# Nanobody replacements against a DUF5675 family protein

The target is a DUF5675 family protein from Limnobacter.

Target sequence: MTEGYIIYVNRRWQTSESTISDFYIEGTDLKGYVLEEKGPSSAQARMQLRIPVGEYNLVWHRGGRFGKQVPKLFNAQVSPGRLILIHPGNDAKDTEGCLIVGQSRKVNRVEGSKLKFDQLMKLLEPTDLSKSKLIISEDFQ

Starting nanobody, numbered sequentially along the chain: QVQLQESGGGLVQAGGSLRLSCAVSGIIVSTYVMYWYRQAPGKQRELVAIITRDGTTTYADSAKGRFTISRDNTKNTVYLQMDNLKPEDTAVYYCNAWRNGDRYWGQGTQVTVSS

The two are predicted to dock like this:
Amino acid sequence: MTEGYIIYVNRRWQTSESTISDFYIEGTDLKGYVLEEKGPSSAQARMQLRIPVGEYNLVWHRGGRFGKQVPKLFNAQVSPGRLILIHPGNDAKDTEGCLIVGQSRKVNRVEGSKLKFDQLMKLLEPTDLSKSKLIISEDFQ
Amino acid sequence: QVQLQESGGGLVQAGGSLRLSCAVSGIIVSTYVMYWYRQAPGKQRELVAIITRDGTTTYADSAKGRFTISRDNTKNTVYLQMDNLKPEDTAVYYCNAWRNGDRYWGQGTQVTVSS
Repeated sequence: MTEGYIIYVNRRWQTSESTISDFYIEGTDLKGYVLEEKGPSSAQARMQLRIPVGEYNLVWHRGGRFGKQVPKLFNAQVSPGRLILIHPGNDAKDTEGCLIVGQSRKVNRVEGSKLKFDQLMKLLEPTDLSKSKLIISEDFQ
Repeated sequence: QVQLQESGGGLVQAGGSLRLSCAVSGIIVSTYVMYWYRQAPGKQRELVAIITRDGTTTYADSAKGRFTISRDNTKNTVYLQMDNLKPEDTAVYYCNAWRNGDRYWGQGTQVTVSS
């Protein structure tokens, strides 16, 4: 059985429009950036705000607009029904609280998102996501 | 058999400090993500702090700037230093370990902050 992974997401940059984190996965060479909604953090749906710091469980989500399963985050504060997904994209305006991965960052956006997302899926798809965790921390510049 | 044993709680005046300890046996703390949670009467259990396997720390908003999580791998023990305590910090404090789908809880230690 393949052990799960811990994804560390460390928020580093914020503007009035977005939050950008670096991320890495323990025990691997996989790293990159994450684009999220602006702060302050909120567990409430439809606030157009980033989710709170802390630990998140992961489960596969199917039937979305992405054509295949994507990871969904949840914990005691952020219900699975909030539909906080990890997916490809460019721009925080389209996230609705989701985490958009990327290979590089610019102000309020990430680039190389599809490539980075595909790398992440290749790592996670053979695993049982219930054995994985995503941890969000903050260390803003 | 895995055991997490919290200690260091008690009664303290507002503005005071306490140091909680979580002594662990049956697992190696440095290979787990370690947590402090708390639960006040009539409220849901809430996250206080996390220390990850690589030593990165994360704090809930209520704890930032006042609480510090740390770990001593030679003693297999996790700590929570709590400074500038307030009456709203009154709760039972629990340590918790997570790895690869397995989660272990301690029994908790009571912290009571008087005004």

All structures and binding effects here are computed rather than measured, and they may be mistaken.

## V33G

Q: Is V33G, in the binder's CDR1, a predicted upgrade on the starting design?

A: No, a large downgrade. V33 rests against I135, on a strand of the target, and with glycine the candidate has no reliable binding pose. Removing the side chain probably leaves a gap beside this nonpolar residue and may make the loop floppier. The starting design remains the baseline.

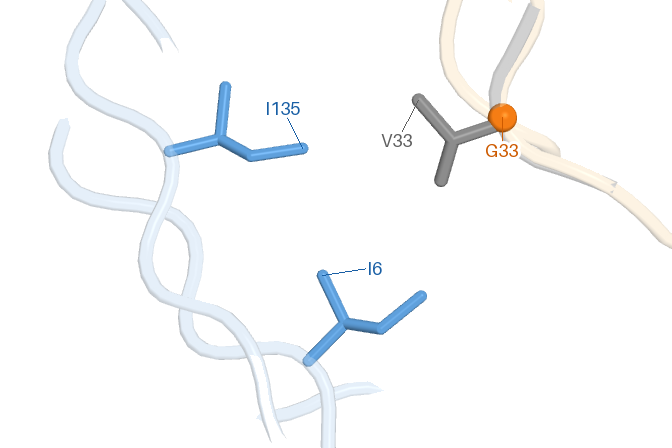
V33G overlaid on the baseline pose near target I6 and I135, with the old side chain in gray, the new residue in orange and target residues in blue. The close-ups each come from a single predicted structure, whose polar contacts are dashed; only those that persist from model to model count as bonds in the text.

## N100Q

Q: Would N100Q, in CDR3, be expected to tighten or loosen the grip on the target?

A: Loosen it. The binder's N100 lies against target E3 and K131 and hydrogen-bonds to the backbone of target G4. Glutamine keeps the amide, yet the candidate cannot be placed with confidence. Its extra carbon may carry the amide past the backbone partner.

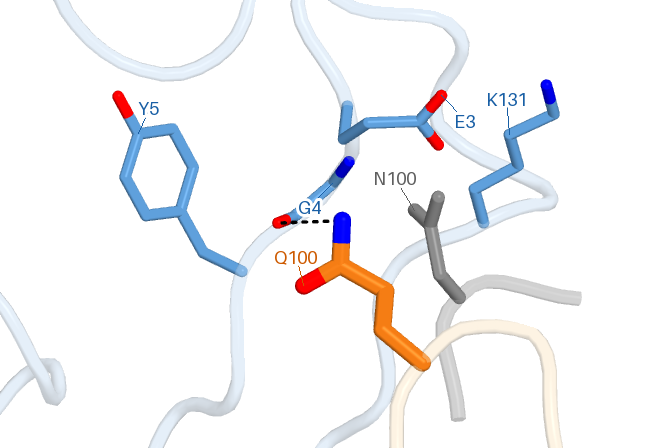
N100Q beside target E3, G4, Y5 and K131.

## N100L

Q: Is the N100L candidate predicted to bind the target worse?

A: Yes, worse. Leucine branches like the binder's asparagine, but its side chain cannot hydrogen-bond to target G4, and no dependable pose emerges. Similar shape seems insufficient in this polar spot between target E3 and K131.

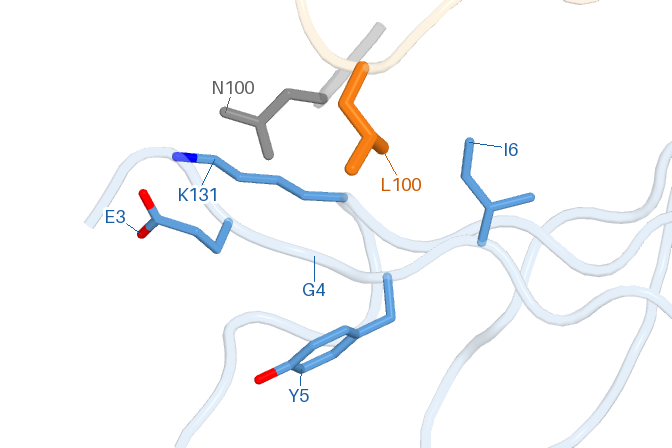
N100L with target E3, G4, I6 and K131.

## Y35R

Q: Is Y35R, in CDR1, a predicted upgrade?

A: No, a steep downgrade. The binder's Y35 both leans on target E55 and hydrogen-bonds to it. Arginine could in principle pair with that glutamate, but the candidate's placement becomes uncertain. A flexible, charged chain may be a poor substitute for a rigid ring holding a hydroxyl in position.

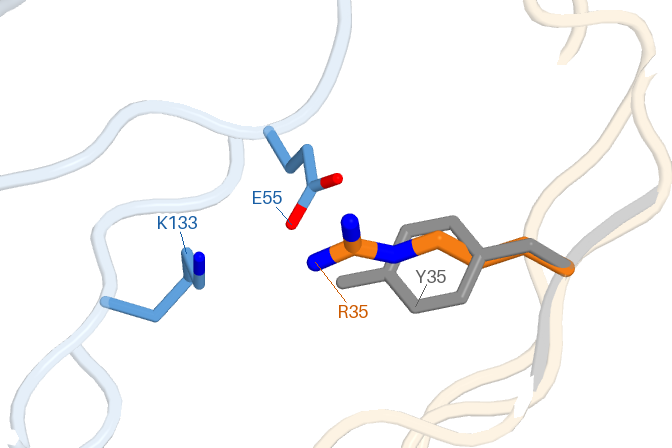
Y35R superimposed on the baseline pose, near target E55 and K133.

## R53M

Q: Would R53M, in CDR2, tighten or loosen the modelled grip?

A: Loosen it greatly. The binder's R53 lies along target I6 and E26 and forms a salt bridge with E26. Methionine offers a long chain without the charge, and the candidate finds no convincing pose. The charge pairing is probably a large part of what arginine contributes.

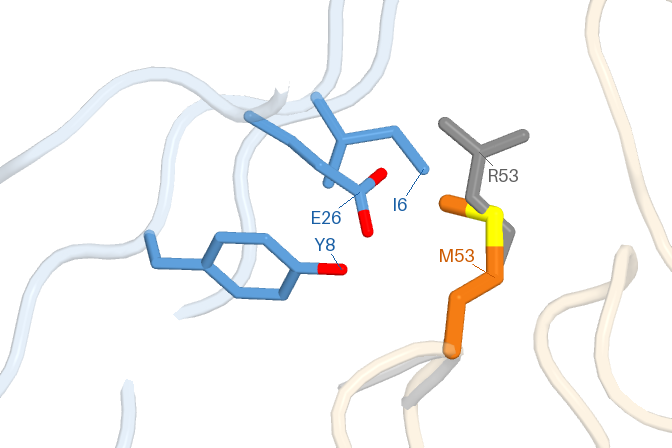
R53M overlaid on the baseline pose, with target I6, Y8 and E26.

## N100A

Q: Is the N100A candidate expected to bind worse?

A: Yes, worse. Alanine in this CDR3 position still touches target E3, but it gives up asparagine's contact with target K131 and the hydrogen bond to the G4 backbone. A small side chain apparently fits while leaving useful interactions unmade.

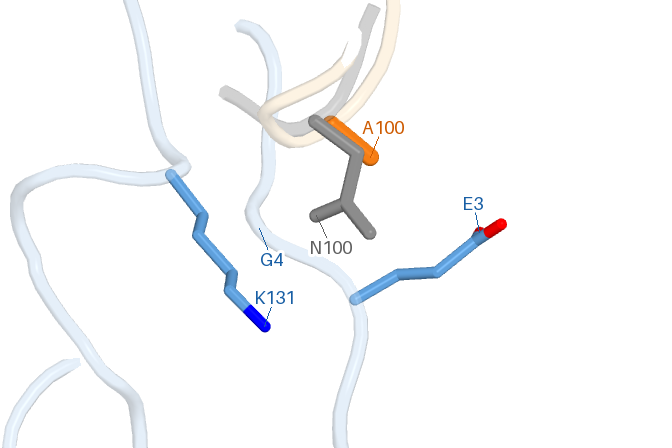
N100A near target E3, G4 and K131.

## N100R

Q: Do the predictions make N100R an upgrade?

A: No, a major downgrade. Target E3 might seem a partner for arginine, but the candidate has no trustworthy pose. The long cation probably cannot reproduce asparagine's short reach to the target's G4 backbone, and target K131 may repel it. The baseline keeps N100.

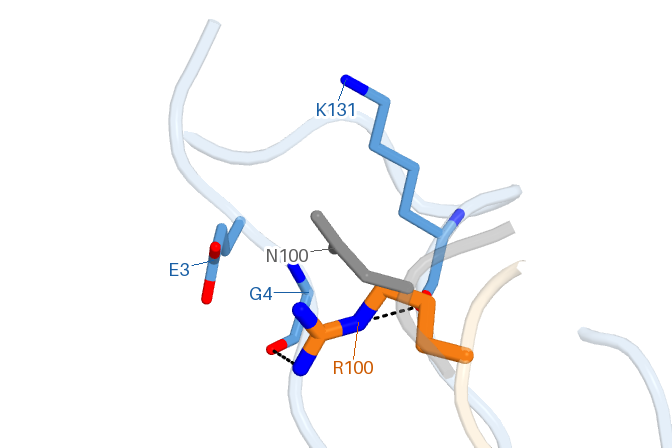
N100R alongside target E3, G4 and K131.

## R53A

Q: Would R53A tighten or loosen the predicted hold on the target?

A: Loosen it sharply. Alanine has neither the charge for the binder's salt bridge to target E26 nor arginine's reach toward target I6, and the binding arrangement becomes unclear. As with methionine, the missing positive charge is a likely cause.

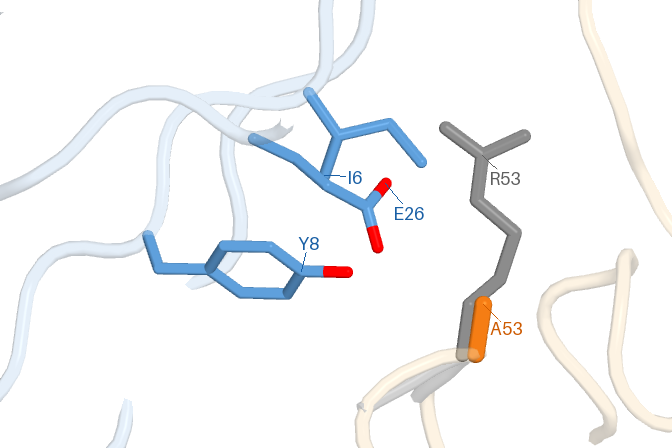
R53A laid over the baseline pose, near target I6, Y8 and E26.

## I50N

Q: Is the I50N candidate, altered in CDR2, predicted to bind worse?

A: Yes, much worse. The binder's I50 sits against target G54 and E55, and asparagine leaves no well-defined pose. Because glycine has no side chain, a branched hydrocarbon can settle close to the strand there. A polar amide probably fits less well and pays a price for shedding water.

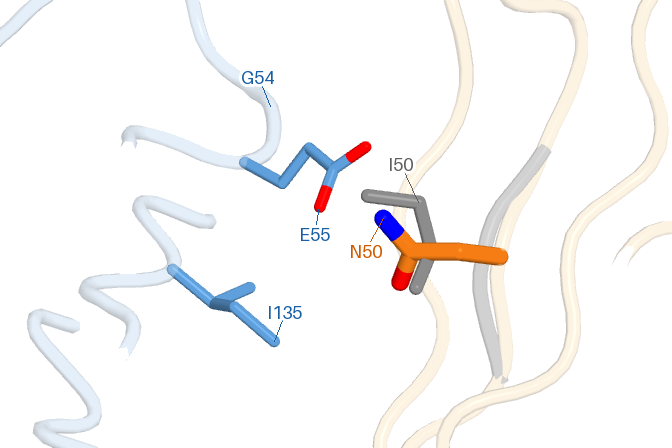
I50N superimposed on the baseline pose, with target G54, E55 and I135.

## T58F

Q: Is T58F, in CDR2, an upgrade in the predictions?

A: No, a large downgrade. The binder's small T58 nestles against target V53 and S137. With phenylalanine, the candidate cannot be positioned reliably. The ring may be too bulky for the space, although loss of the hydroxyl or of threonine's branching could also matter.

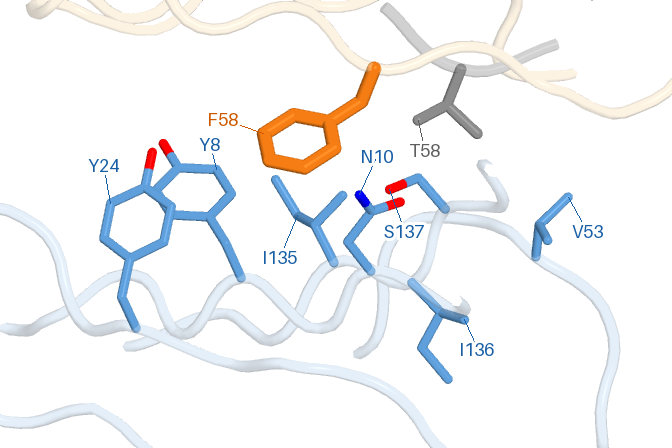
T58F among target Y8, V53, I135 and S137.

## T52V

Q: Would T52V, in CDR2, be expected to tighten or loosen the grip?

A: Tighten it. The binder's T52 touches target Y8 and I135, whereas valine keeps only the Y8 contact, so the contacts alone do not explain the gain. Valine has nearly the same shape with a methyl in place of the hydroxyl, which may suit these largely nonpolar neighbours better. T52V joins the baseline.

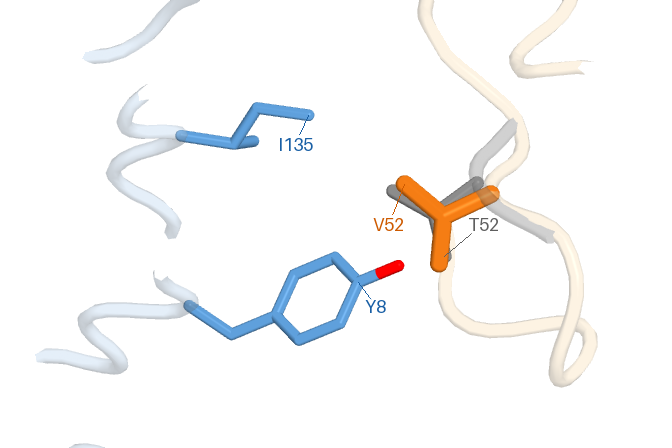
T52V next to target Y8 and I135.

## R53N

Q: Is the R53N candidate predicted to bind worse than the baseline that now carries V52?

A: Yes, far worse. Here the binder's R53 still rests on target E26 and forms its salt bridge. Asparagine is polar but short and neutral, and gives no credible pose. Together with methionine and alanine, it suggests that this site needs a positive charge with enough reach.

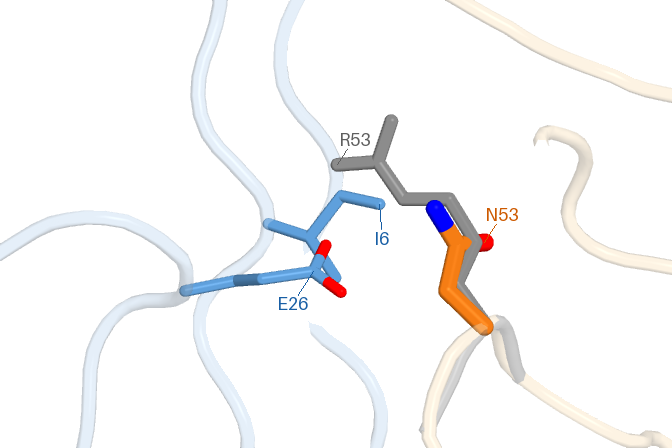
R53N overlaid on the baseline pose, near target I6 and E26.

## R103S

Q: Is R103S, in CDR3, a predicted upgrade?

A: No, a severe downgrade. The binder's R103 forms a salt bridge with target E55 while sitting close to the like charge of target K133. Serine would remove both the attraction and the repulsion, and the candidate's pose is left in doubt. The bridge appears to outweigh the unfavorable neighbour.

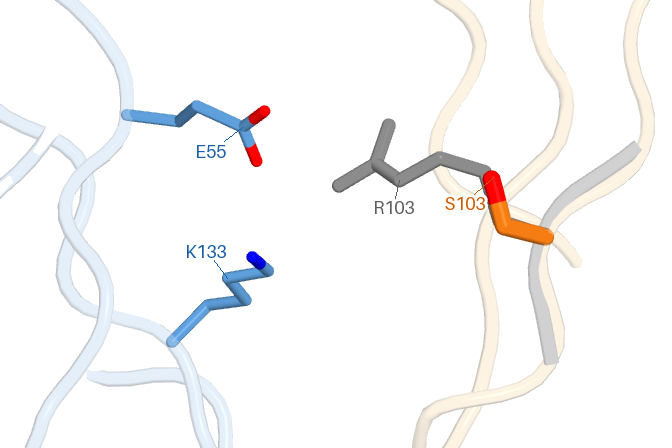
R103S laid over the baseline pose, with target E55 and K133.

## T56R

Q: Would T56R, in CDR2, tighten or loosen the computed grip?

A: Tighten it. The binder's T56 only grazes target Y24, while arginine lies against it. A long chain ending in a flat, charged group is well suited to an aromatic ring, and this fuller contact plausibly accounts for the gain. The baseline now carries T52V and T56R.

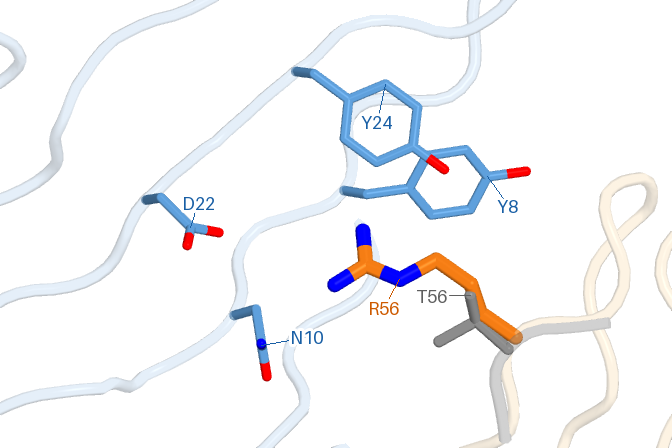
T56R with target Y8, N10, D22 and Y24.

## I50M

Q: Is the I50M candidate expected to bind worse?

A: Yes, worse. In this baseline the binder's I50 rests on target G54. Methionine keeps that contact and reaches target I135 too, but the binder's R53 loses a contact it currently makes with target I6. The flexible chain may disturb how CDR2 sits. Staying nonpolar is evidently not enough, and isoleucine's compact branching may matter as well. I50 stays.

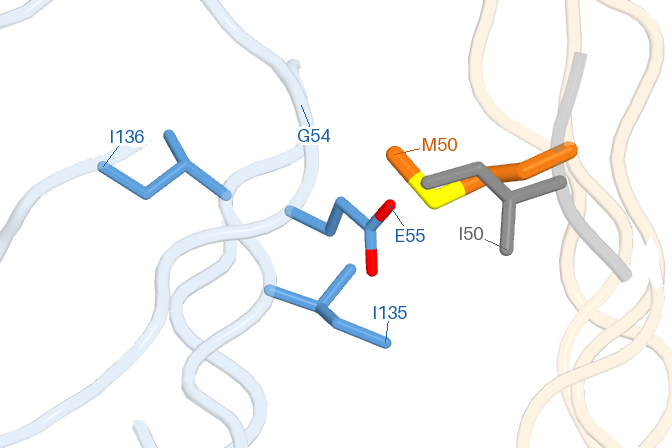
I50M near target G54, E55 and I135.

## Y35D

Q: Do the predictions show Y35D as an upgrade?

A: No, a big downgrade. The binder's tyrosine loses its hydrogen bond and packing with target E55, and aspartate puts a negative charge beside that glutamate. The binder's framework Y37 also loses its hydrogen bond to E55. New contacts, from binder I50 to target E55 and a hydrogen bond from binder R56 to target Y24, do not compensate. Repulsion probably contributes, but since arginine also fared poorly, the tyrosine itself seems important.

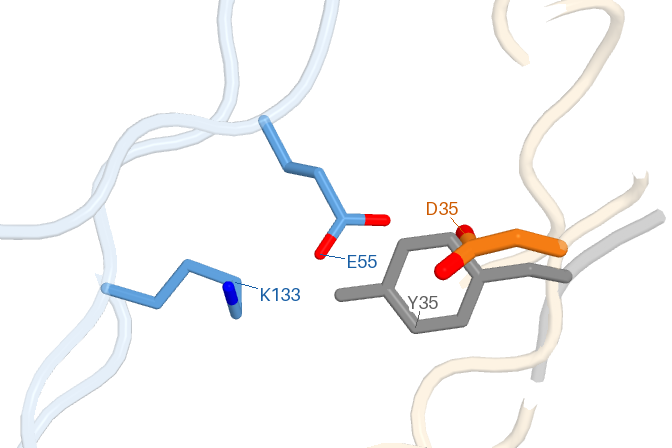
Y35D beside target E55 and K133.

## V33I

Q: Would V33I, in CDR1, tighten or loosen the predicted grip?

A: Tighten it. In this baseline the binder's V33 only brushes target I6 and I135. Isoleucine, one carbon larger, presses against target I6 and K133. Elsewhere, binder R56 gains a hydrogen bond to target Y24, while binder W98 loses contact with target I6. Given the result with glycine, the likely lesson is that this position benefits from nonpolar bulk filling the gap. V33I is carried forward.

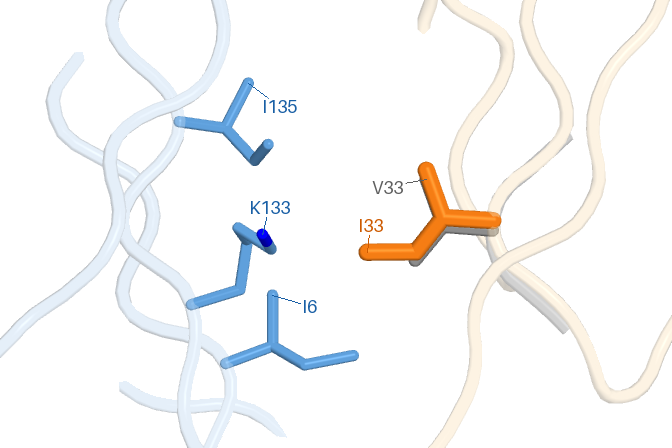
V33I with target I6, K133 and I135.

## The resulting design

The best design overall combines V33I, T52V and T56R. It is predicted to bind far better than the starting nanobody, and its interface is modelled with confidence.

Final sequence: QVQLQESGGGLVQAGGSLRLSCAVSGIIVSTYIMYWYRQAPGKQRELVAIIVRDGRTTYADSAKGRFTISRDNTKNTVYLQMDNLKPEDTAVYYCNAWRNGDRYWGQGTQVTVSS

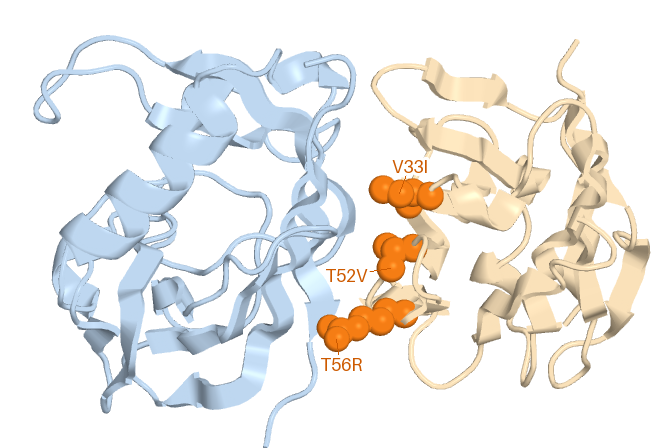
The whole final complex, with the target in pale blue, the binder in pale orange and the side chains changed by V33I, T52V and T56R as orange spheres.

## What this target wants from a binder

The predictions favor a binder that meets the target's acidic residues with well-placed partners. Target E55 takes hydrogen bonds from binder Y35 and Y37 and a salt bridge from R103, while target E26 pairs with binder R53. At binder position 100, asparagine is preferred over every alternative tried, probably because its short amide reaches the target's backbone, at T2 and G4 in the final model.

On the target's strands, the predictions favor branched nonpolar side chains: binder I33 against I6 and K133, I50 against G54, E55 and I135, and V52 against Y8. Binder position 56 does better with arginine lying against target Y24, and position 58 with threonine beside target S137. In the final model, binder D54 also hydrogen-bonds to target Y24, W98 covers target K131 to K133, and R99 pairs with target E3, though these binder positions were not varied.

The replacements to avoid, by these predictions, are glycine at binder position 33, a charged residue in place of Y35, neutral residues in place of R53 or R103, asparagine or methionine at 50, a bulky ring at 58, and a longer, nonpolar or smaller side chain at 100.